The target is the allene oxide cyclase barrel-like domain-containing protein from Streptomyces.

Target sequence: MQQTRFSANSEGSPAQGDRTVFRSLLFDTDDKNQVGETDGTCTTTTVENGGAEECVVTYTLAGGRLSVQGMVFGVLTTGRPTLPPPSFDNAITGGTGEFDQARGQVHADTIGTGKRRCTIDLDR

Starting nanobody (VHH), numbered sequentially along the chain: QVQLQESGGGLVQAGGSLRLSCAASGQTRNIIRMGWFRQAPGKEREFVALILLISGKTYYADSVQGRFTISRDNAETTVYLQMNSLKPEDTAVYYCAALDLFSPYGSDGYDYWGQGTQVTVSS

Structure prediction before any mutation:
């Protein structure tokens, strides 16, 4: 995972408007073959109640691209023993190529340090 | 992983019709495209038709446009090729192929192929 964070204030503390720009590679379930990548941004909408961010993500796959968007909550917690792994759903809002007219959901689970499992559920 | 089985081939008179079926089994949830190819003796395999399973869009080779129709059922990963106004030059082994959502990044083509079904058009 490659990630850059832009702070909305000069102090670097968490703030509304913080932006994370990221790129992650997608692998098959055996972690052997790359099947695609994700590229996107998340913007902090609040730092209260564990924080929240709104994300826009593009999935690049062999057949084309998927446009994915949604909220992630609980992103600003105070340490590893008290931080629950985030699990969230994002909407598939469209696509290109094979994914023209795509709709559905992507479910993400944190399954380890720096690892997420993505389940792509496309409407047919 | 995914198994493709063609059926519906046979012998038919020129001008006649035939319907091929391709049934997919196994881990079919991730199939996003299915298509038909054909190969005549001594010739290279050529594209016939495809369907994009998410949008429903269809594409045809120029040689079959207007005569062949690809379709699918709603409940299963099964595609059909309706072949009308058949000509002797349509004689070939017809193959079904499918593309997986998680095909290796950077690859072009199809991940799964059936064994083929013979179509013979007599004059």
């Amino acid at each position: 995972m490659q990630q850059t964070r832009f702070s909305a204030n000069s102090e670097g503390s968490p703030a509304q408007g913080d932006r994370t720009v990221f790129r992650s590679l997608l692998f098959d379930t055996d972690d052997k073959n790359q099947v695609g990548e994700t590229d996107g941004t998340c913007t902090t909408t609040t730092v209260e109640n564990g924080g929240a961010e709104e994300c826009v993500v593009t999935y690049t796959l062999a057949g084309g691209r998927l446009s994915v968007q949604g909220m992630v909550f609980g992103v600003l917690t105070t340490g590893r023993p008290t931080l629950p792994p985030p699990s969230f759903d994002n909407a598939i809002t469209g696509g290109t190529g094979e994914f023209d007219q795509a709709r559905g959901q992507v479910h993400a689970d944190t399954i380890g340090t720096g690892k997420r499992r993505c389940t792509i559920d496309l409407d047919r | 992983q995914v198994q493709l089985q063609e059926s519906g081939g046979g012998l038919v008179q020129a001008g006649g019709s035939l319907r091929l079926s391709c049934a997919a089994s196994g881990q079919t949830r991730n199939i996003i495209r299915m298509g038909w190819f054909r190969q005549a003796p001594g010739k290279e395999r050529e594209f016939v038709a495809l369907i994009l399973l998410i949008s429903g869009k269809t594409y045809y080779a120029d040689s079959v446009q207007g005569r062949f129709t690809i379709s699918r059922d709603n409940a299963e990963t099964t595609v059909y090729l309706q072949m009308n106004s058949l000509k002797p030059e349509d004689t070939a082994v017809y193959y079904c192929a499918a593309l997986d959502l998680f095909s290796p990044y950077g690859s072009d083509g199809y991940d799964y192929w059936g064994q083929g079904t013979q179509v013979t058009v007599s004059s």

All structures and outcomes here are computed rather than measured, with the effect of each substitution inferred from how a structure prediction model scores the interface.

## Variant 1: positions 54 and 104

With I54→Y + P104→N in the starting nanobody, the modelled interface deteriorates sharply. In this first template, I54 of CDR2 rests against target A102 and L122, while P104 of CDR3 only grazes target Q34 and A62. The variant cannot be placed reliably on the target, so its contacts are unknown. Tyrosine may be too bulky for the site, or losing proline may loosen CDR3, but the two effects cannot be separated.

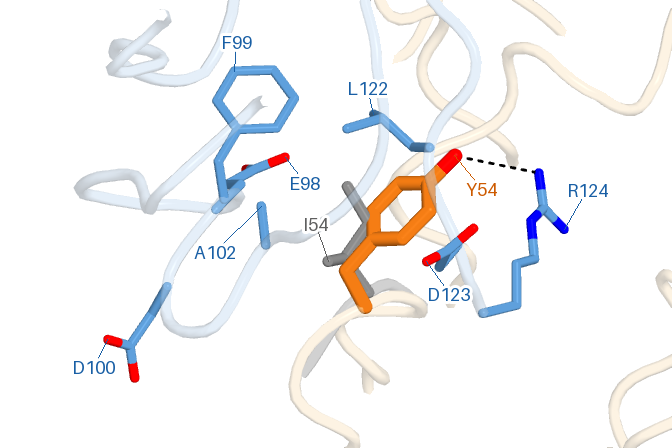
I54→Y near target A102 and L122, with the old side chain in gray, the new one in orange and target residues in blue. These views use one predicted model apiece and draw its polar contacts as dashes; the text counts only contacts that most of the models share.

## Variant 2: positions 30 and 52

Predicted binding is much weaker for N30→P + L52→F, and no dependable arrangement of the complex emerges. Both original residues are peripheral: N30 of CDR1 brushes target R124, and L52 of CDR2 brushes target G97 and E98. Proline could distort a loop that hydrogen-bonds to target R124 through the neighbouring R29 and I31, and phenylalanine could crowd the interface. Either might be responsible.

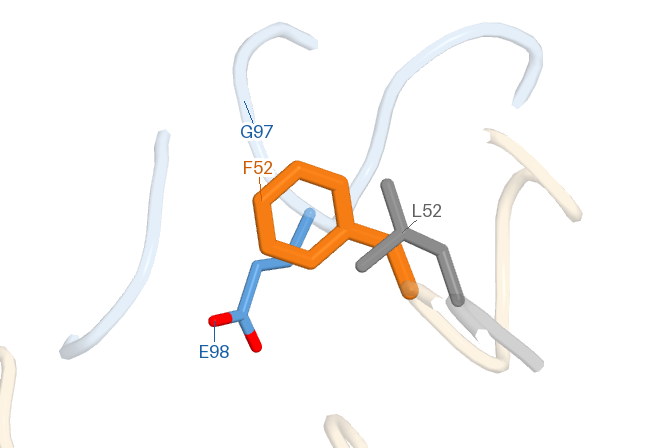
L52→F beside target G97 and E98.

## Variant 3: position 103

S103→D in CDR3 is far inferior by the score. The serine makes only marginal contact with target V35 and A62, and the model finds no convincing placement once it is replaced. Aspartate may be costly because it brings a charge to a nonpolar patch with nothing to compensate it.

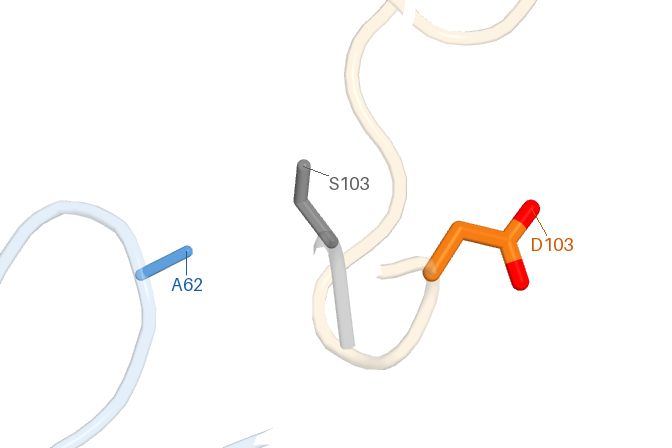
S103→D next to target A62.

## Variant 4: position 54

On its own, I54→N makes predicted binding much weaker. The isoleucine's contacts with target A102 and L122 are hydrophobic, and with asparagine the position of the nanobody becomes uncertain. Since the two side chains are similar in size, the result suggests that this site needs nonpolar character.

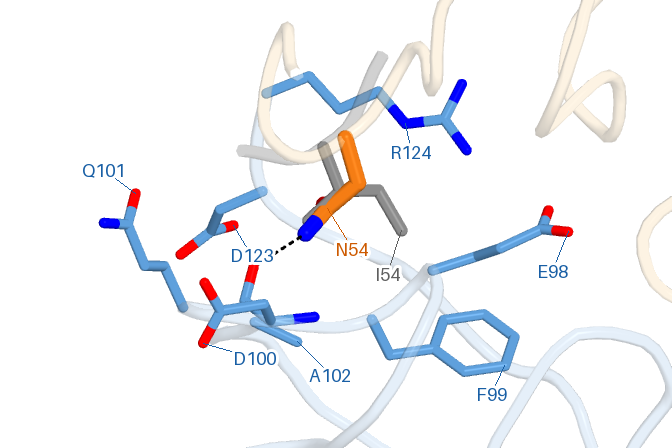
I54→N among target F99, D100, Q101 and A102.

## Variant 5: position 103

The modelled interface deteriorates with S103→Y, though less severely than with aspartate. The light contact with target V35 and A62 again gives way to an unresolved binding mode. Charge cannot explain both results, so the small size of serine, or its effect on loop shape, may be what matters.

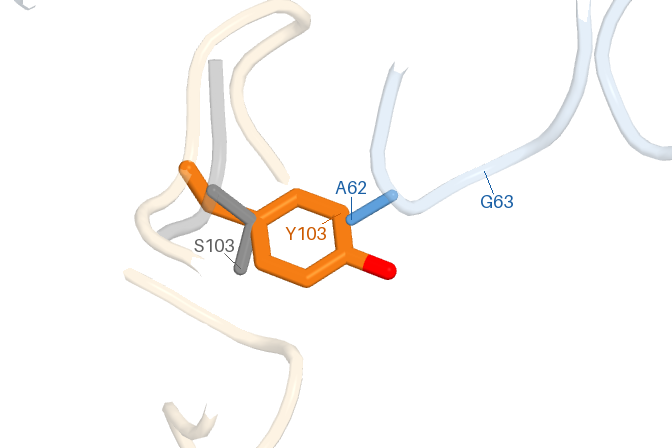
S103→Y beside target A62 and G63.

## Variant 6: position 32

I32→S in CDR1 leaves predicted binding much weaker. The isoleucine lies against target E98 and F99, whereas the serine variant yields no trustworthy complex. A small polar side chain probably cannot cover the phenylalanine ring and the aliphatic part of the glutamate.

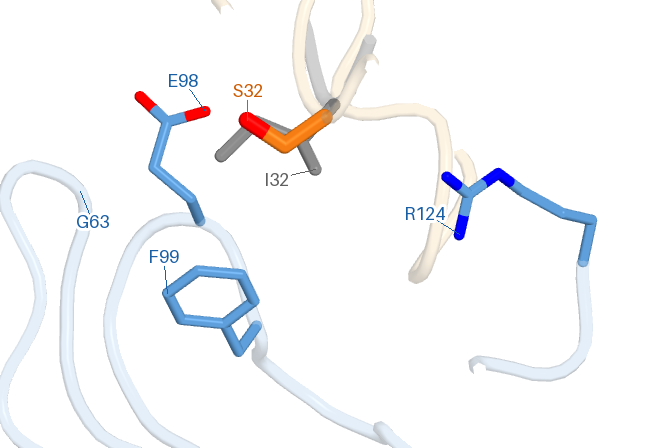
I32→S facing target E98 and F99.

## Variant 7: position 29

R29→I is inferior to the template by the score. This CDR1 arginine forms a salt bridge with target D121 and a hydrogen bond involving the backbone with target R124. The variant's placement is uncertain, but isoleucine cannot pair with a carboxylate, which plausibly accounts for the loss.

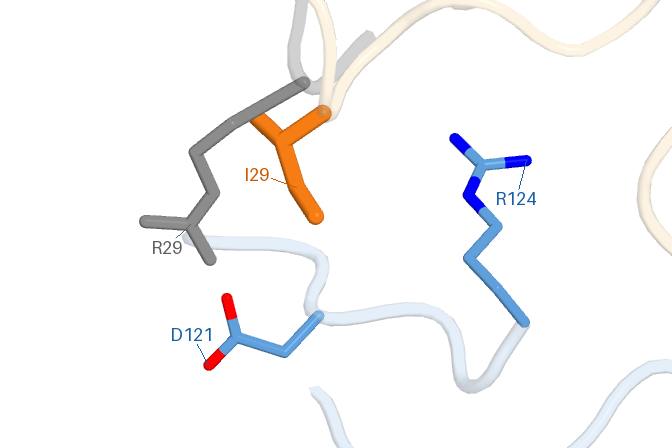
R29→I near target D121 and R124.

## Variant 8: position 32

With I32→F, the modelled interface improves. Phenylalanine retains the contacts with target E98 and F99 and also reaches target G63, suggesting that the larger ring fills space left by isoleucine.

The surroundings adjust as well. Binder T28 replaces R29 in hydrogen bonding to target R124, and binder L52 settles against target E98. Binder R33 loses its close packing with target E98, as does binder S55 with target Q101. This variant becomes the template.

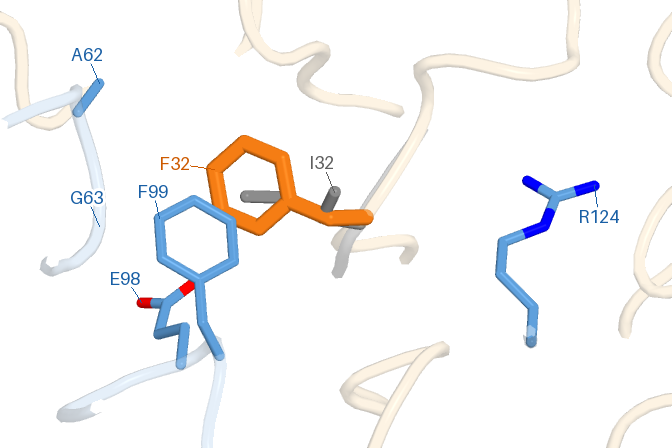
I32→F among target G63, E98 and F99.

## Variant 9: position 102

F102→I in CDR3 leaves predicted binding essentially unchanged. In the current template the phenylalanine only skims target V35, and isoleucine is similarly loose against target V35 and D28. Binder P104 gains contact with target N33, while binder R29 loses its salt bridge to target D121 and binder Y105 separates from target T60. These changes may offset one another, and the template keeps F102.

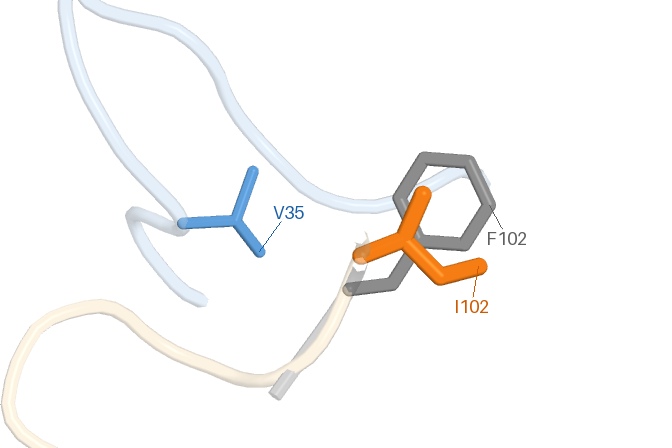
F102→I beside target V35.

## Variant 10: position 102

F102→Y is superior by the score. Tyrosine touches target V35 as lightly as phenylalanine does, so the contacts do not explain the gain. Its hydroxyl might suit a partly exposed position better than either purely hydrophobic side chain, but this is conjecture. The template now carries I32→F + F102→Y.

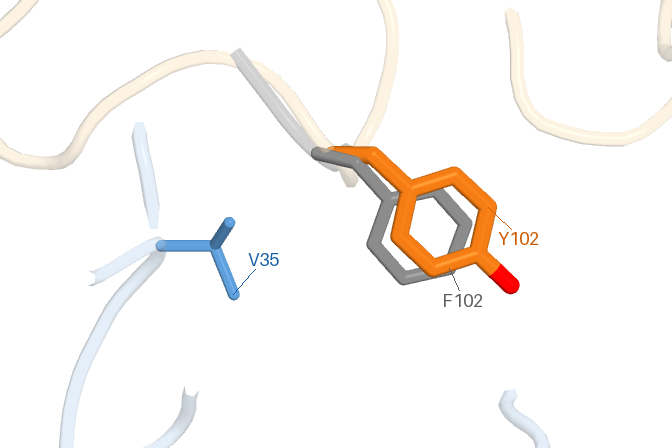
F102→Y beside target V35.

## Variant 11: positions 54 and 105

Under I54→A + Y105→H, the modelled interface deteriorates greatly. I54 contacts target F99 and A102 in this template, and the shorter alanine reaches only A102. Y105 of CDR3 forms a backbone-to-backbone hydrogen bond with target Q34 and lies across target Q34, V35, G36 and T60, whereas histidine holds no persistent contact.

Binder N74, in the framework, also loses its hold on target R124, and a new hydrogen bond from binder Y102 to the backbone of target I120 does not compensate. Both substitutions remove packing, so neither can be blamed alone.

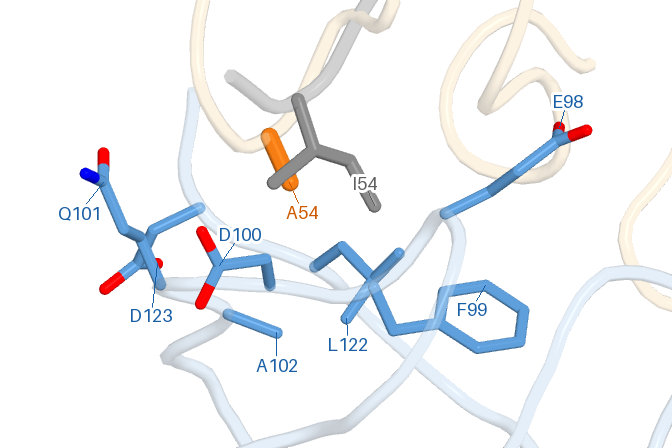
I54→A near target F99 and A102.

## Variant 12: position 101

Predicted binding is weaker with L101→F. This CDR3 leucine sits in a hydrophobic cluster of target F99, I120 and L122. Phenylalanine keeps those partners and adds target L61, while binder F32 gains target A62. The added contacts do not account for the decline, although a rigid ring may fit the cluster less comfortably than leucine does.

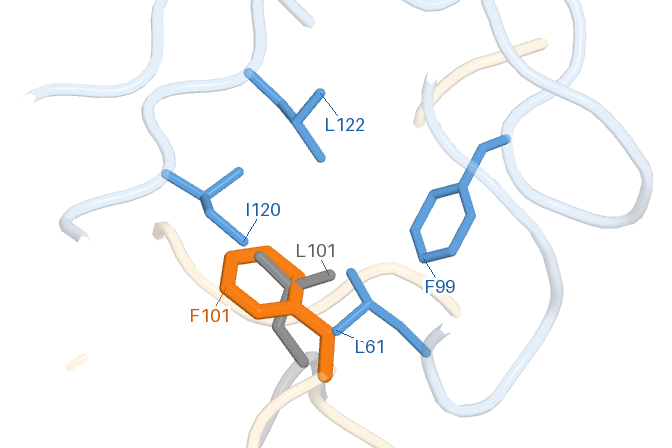
L101→F among target L61, F99, I120 and L122.

## Variant 13: positions 29 and 55

R29→Q + S55→I is far inferior by the score, and the model cannot settle on a binding mode. Glutamine removes the charge that pairs R29 with target D121. In CDR2, isoleucine puts a hydrophobic branch where serine just reaches the polar target residues D100 and Q101. The outcome agrees with that of R29→I, but position 55 may contribute too.

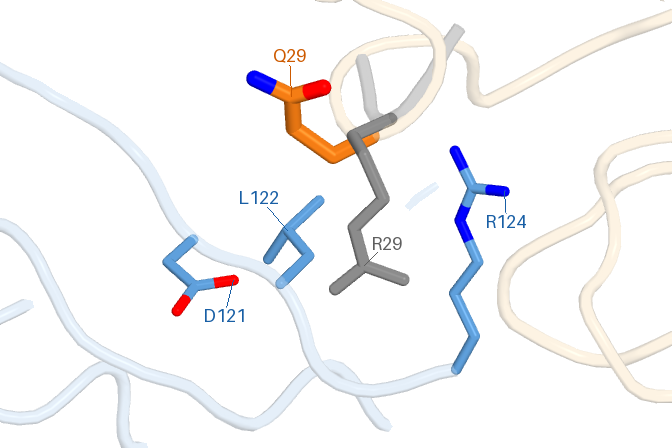
R29→Q near target D121 and R124.

## Variant 14: position 32

The modelled interface deteriorates markedly with F32→L. Of the ring's partners, target G63, E98 and F99, leucine retains only F99. Framework residues N74 and T77 also lose their hydrogen bonds to target R124.

Elsewhere, binder R29 regains its bond to target R124, binder R33 closes on target E98, and binder Y102 bonds to the backbone of target I120, without making up the loss. Hydrophobicity alone therefore seems insufficient at position 32.

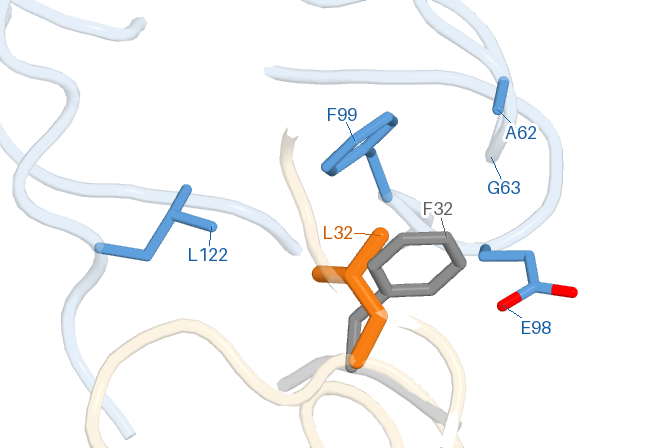
F32→L facing target G63, E98 and F99.

## Variant 15: positions 32 and 55

For F32→I + S55→F, predicted binding is much weaker. Like leucine, the restored isoleucine keeps only target F99, while F55 leans on target Q101 more closely than serine does. Binder I54 shifts from target F99 to R124. Hydrogen bonds from binder T28 and N74 to target R124 disappear, as binder R29 and R33 recover their earlier contacts.

Losing the ring at position 32 is a likely cause, given the single substitutions there, but the effect of F55 is not isolated.

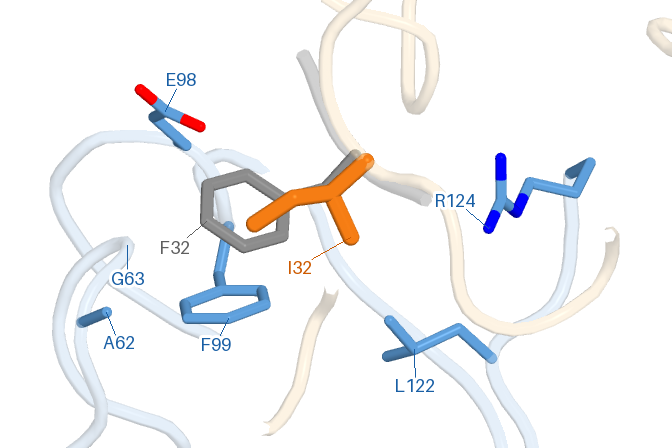
F32→I near target G63, E98 and F99.

## Variant 16: positions 33 and 99

The modelled interface improves with R33→K + L99→K. In CDR1, K33 preserves the arginine's salt bridge to target E98 and also lies closely against that residue. In CDR3, where L99 has no lasting contact in the template, K99 meets target A62 and E98 and forms its own salt bridge to E98. Flexible lysines appear well suited to this glutamate, though their individual contributions are unknown.

Binder F32 meanwhile leaves target G63, E98 and F99 for L122 and R124, so its value may not depend on one particular site. Binder I54 gains contact with target Q101. Both substitutions are retained.

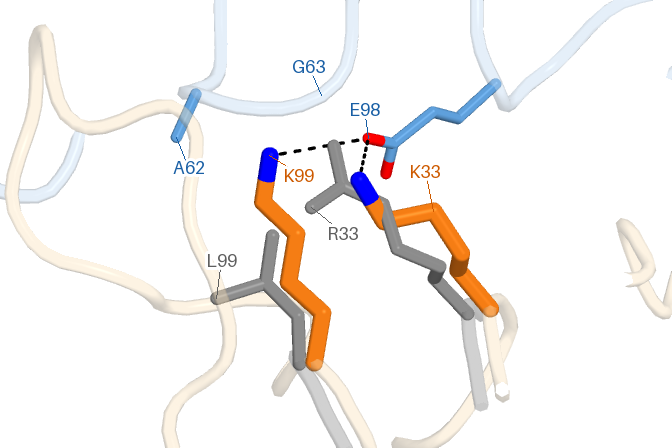
R33→K + L99→K near target A62, G63 and E98.

## The final design

The best design carries I32→F + R33→K + L99→K + F102→Y. It is far superior to the starting nanobody by the score, and its interface is modelled with confidence.

Final sequence: QVQLQESGGGLVQAGGSLRLSCAASGQTRNIFKMGWFRQAPGKEREFVALILLISGKTYYADSVQGRFTISRDNAETTVYLQMNSLKPEDTAVYYCAAKDLYSPYGSDGYDYWGQGTQVTVSS

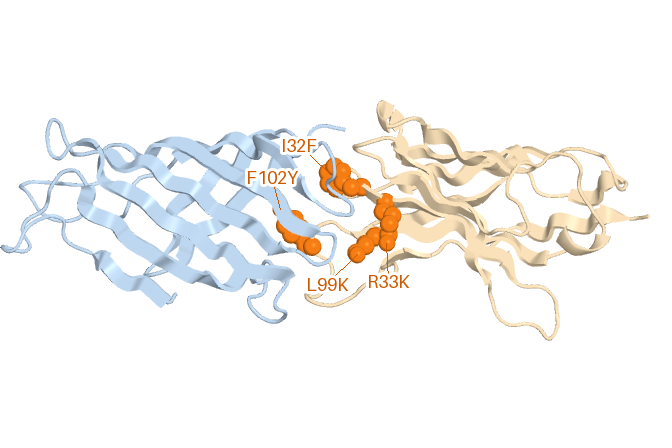
The whole final complex, with the target in pale blue, the binder in pale orange and side chains that differ from the start as orange spheres.

## What the target wants from a binder

The predictions favor hydrophobic packing bordered by complementary charges. Binder L101 fits against target L61, F99, I120 and L122, and binder I54 covers target F99, Q101, A102 and L122. Medium-sized aliphatic side chains appear to suit both positions. Phenylalanine is preferred at binder position 32 and tyrosine at 102, where it finally contacts target V35 and I120. Binder Y105 spans target Q34 to E37, T60 and L61, with hydrogen bonds to Q34 and E37.

Positive side chains are favored opposite the acidic loop, with binder K33 and K99 at target E98 and binder K57 at target D100. Target R124 is held by hydrogen bonds from binder T28, I31, N74 and T77. Binder R29 also seems worth keeping, although its salt bridge to target D121 is not among the final contacts.

In the binder, the predictions argue against serine or aliphatic residues at 32, asparagine at 54, phenylalanine at 101, aspartate or tyrosine at 103, and neutral replacements for R29. Changes at 30, 52, 55, 104 and 105 fare poorly only in combinations, so their individual effects remain uncertain.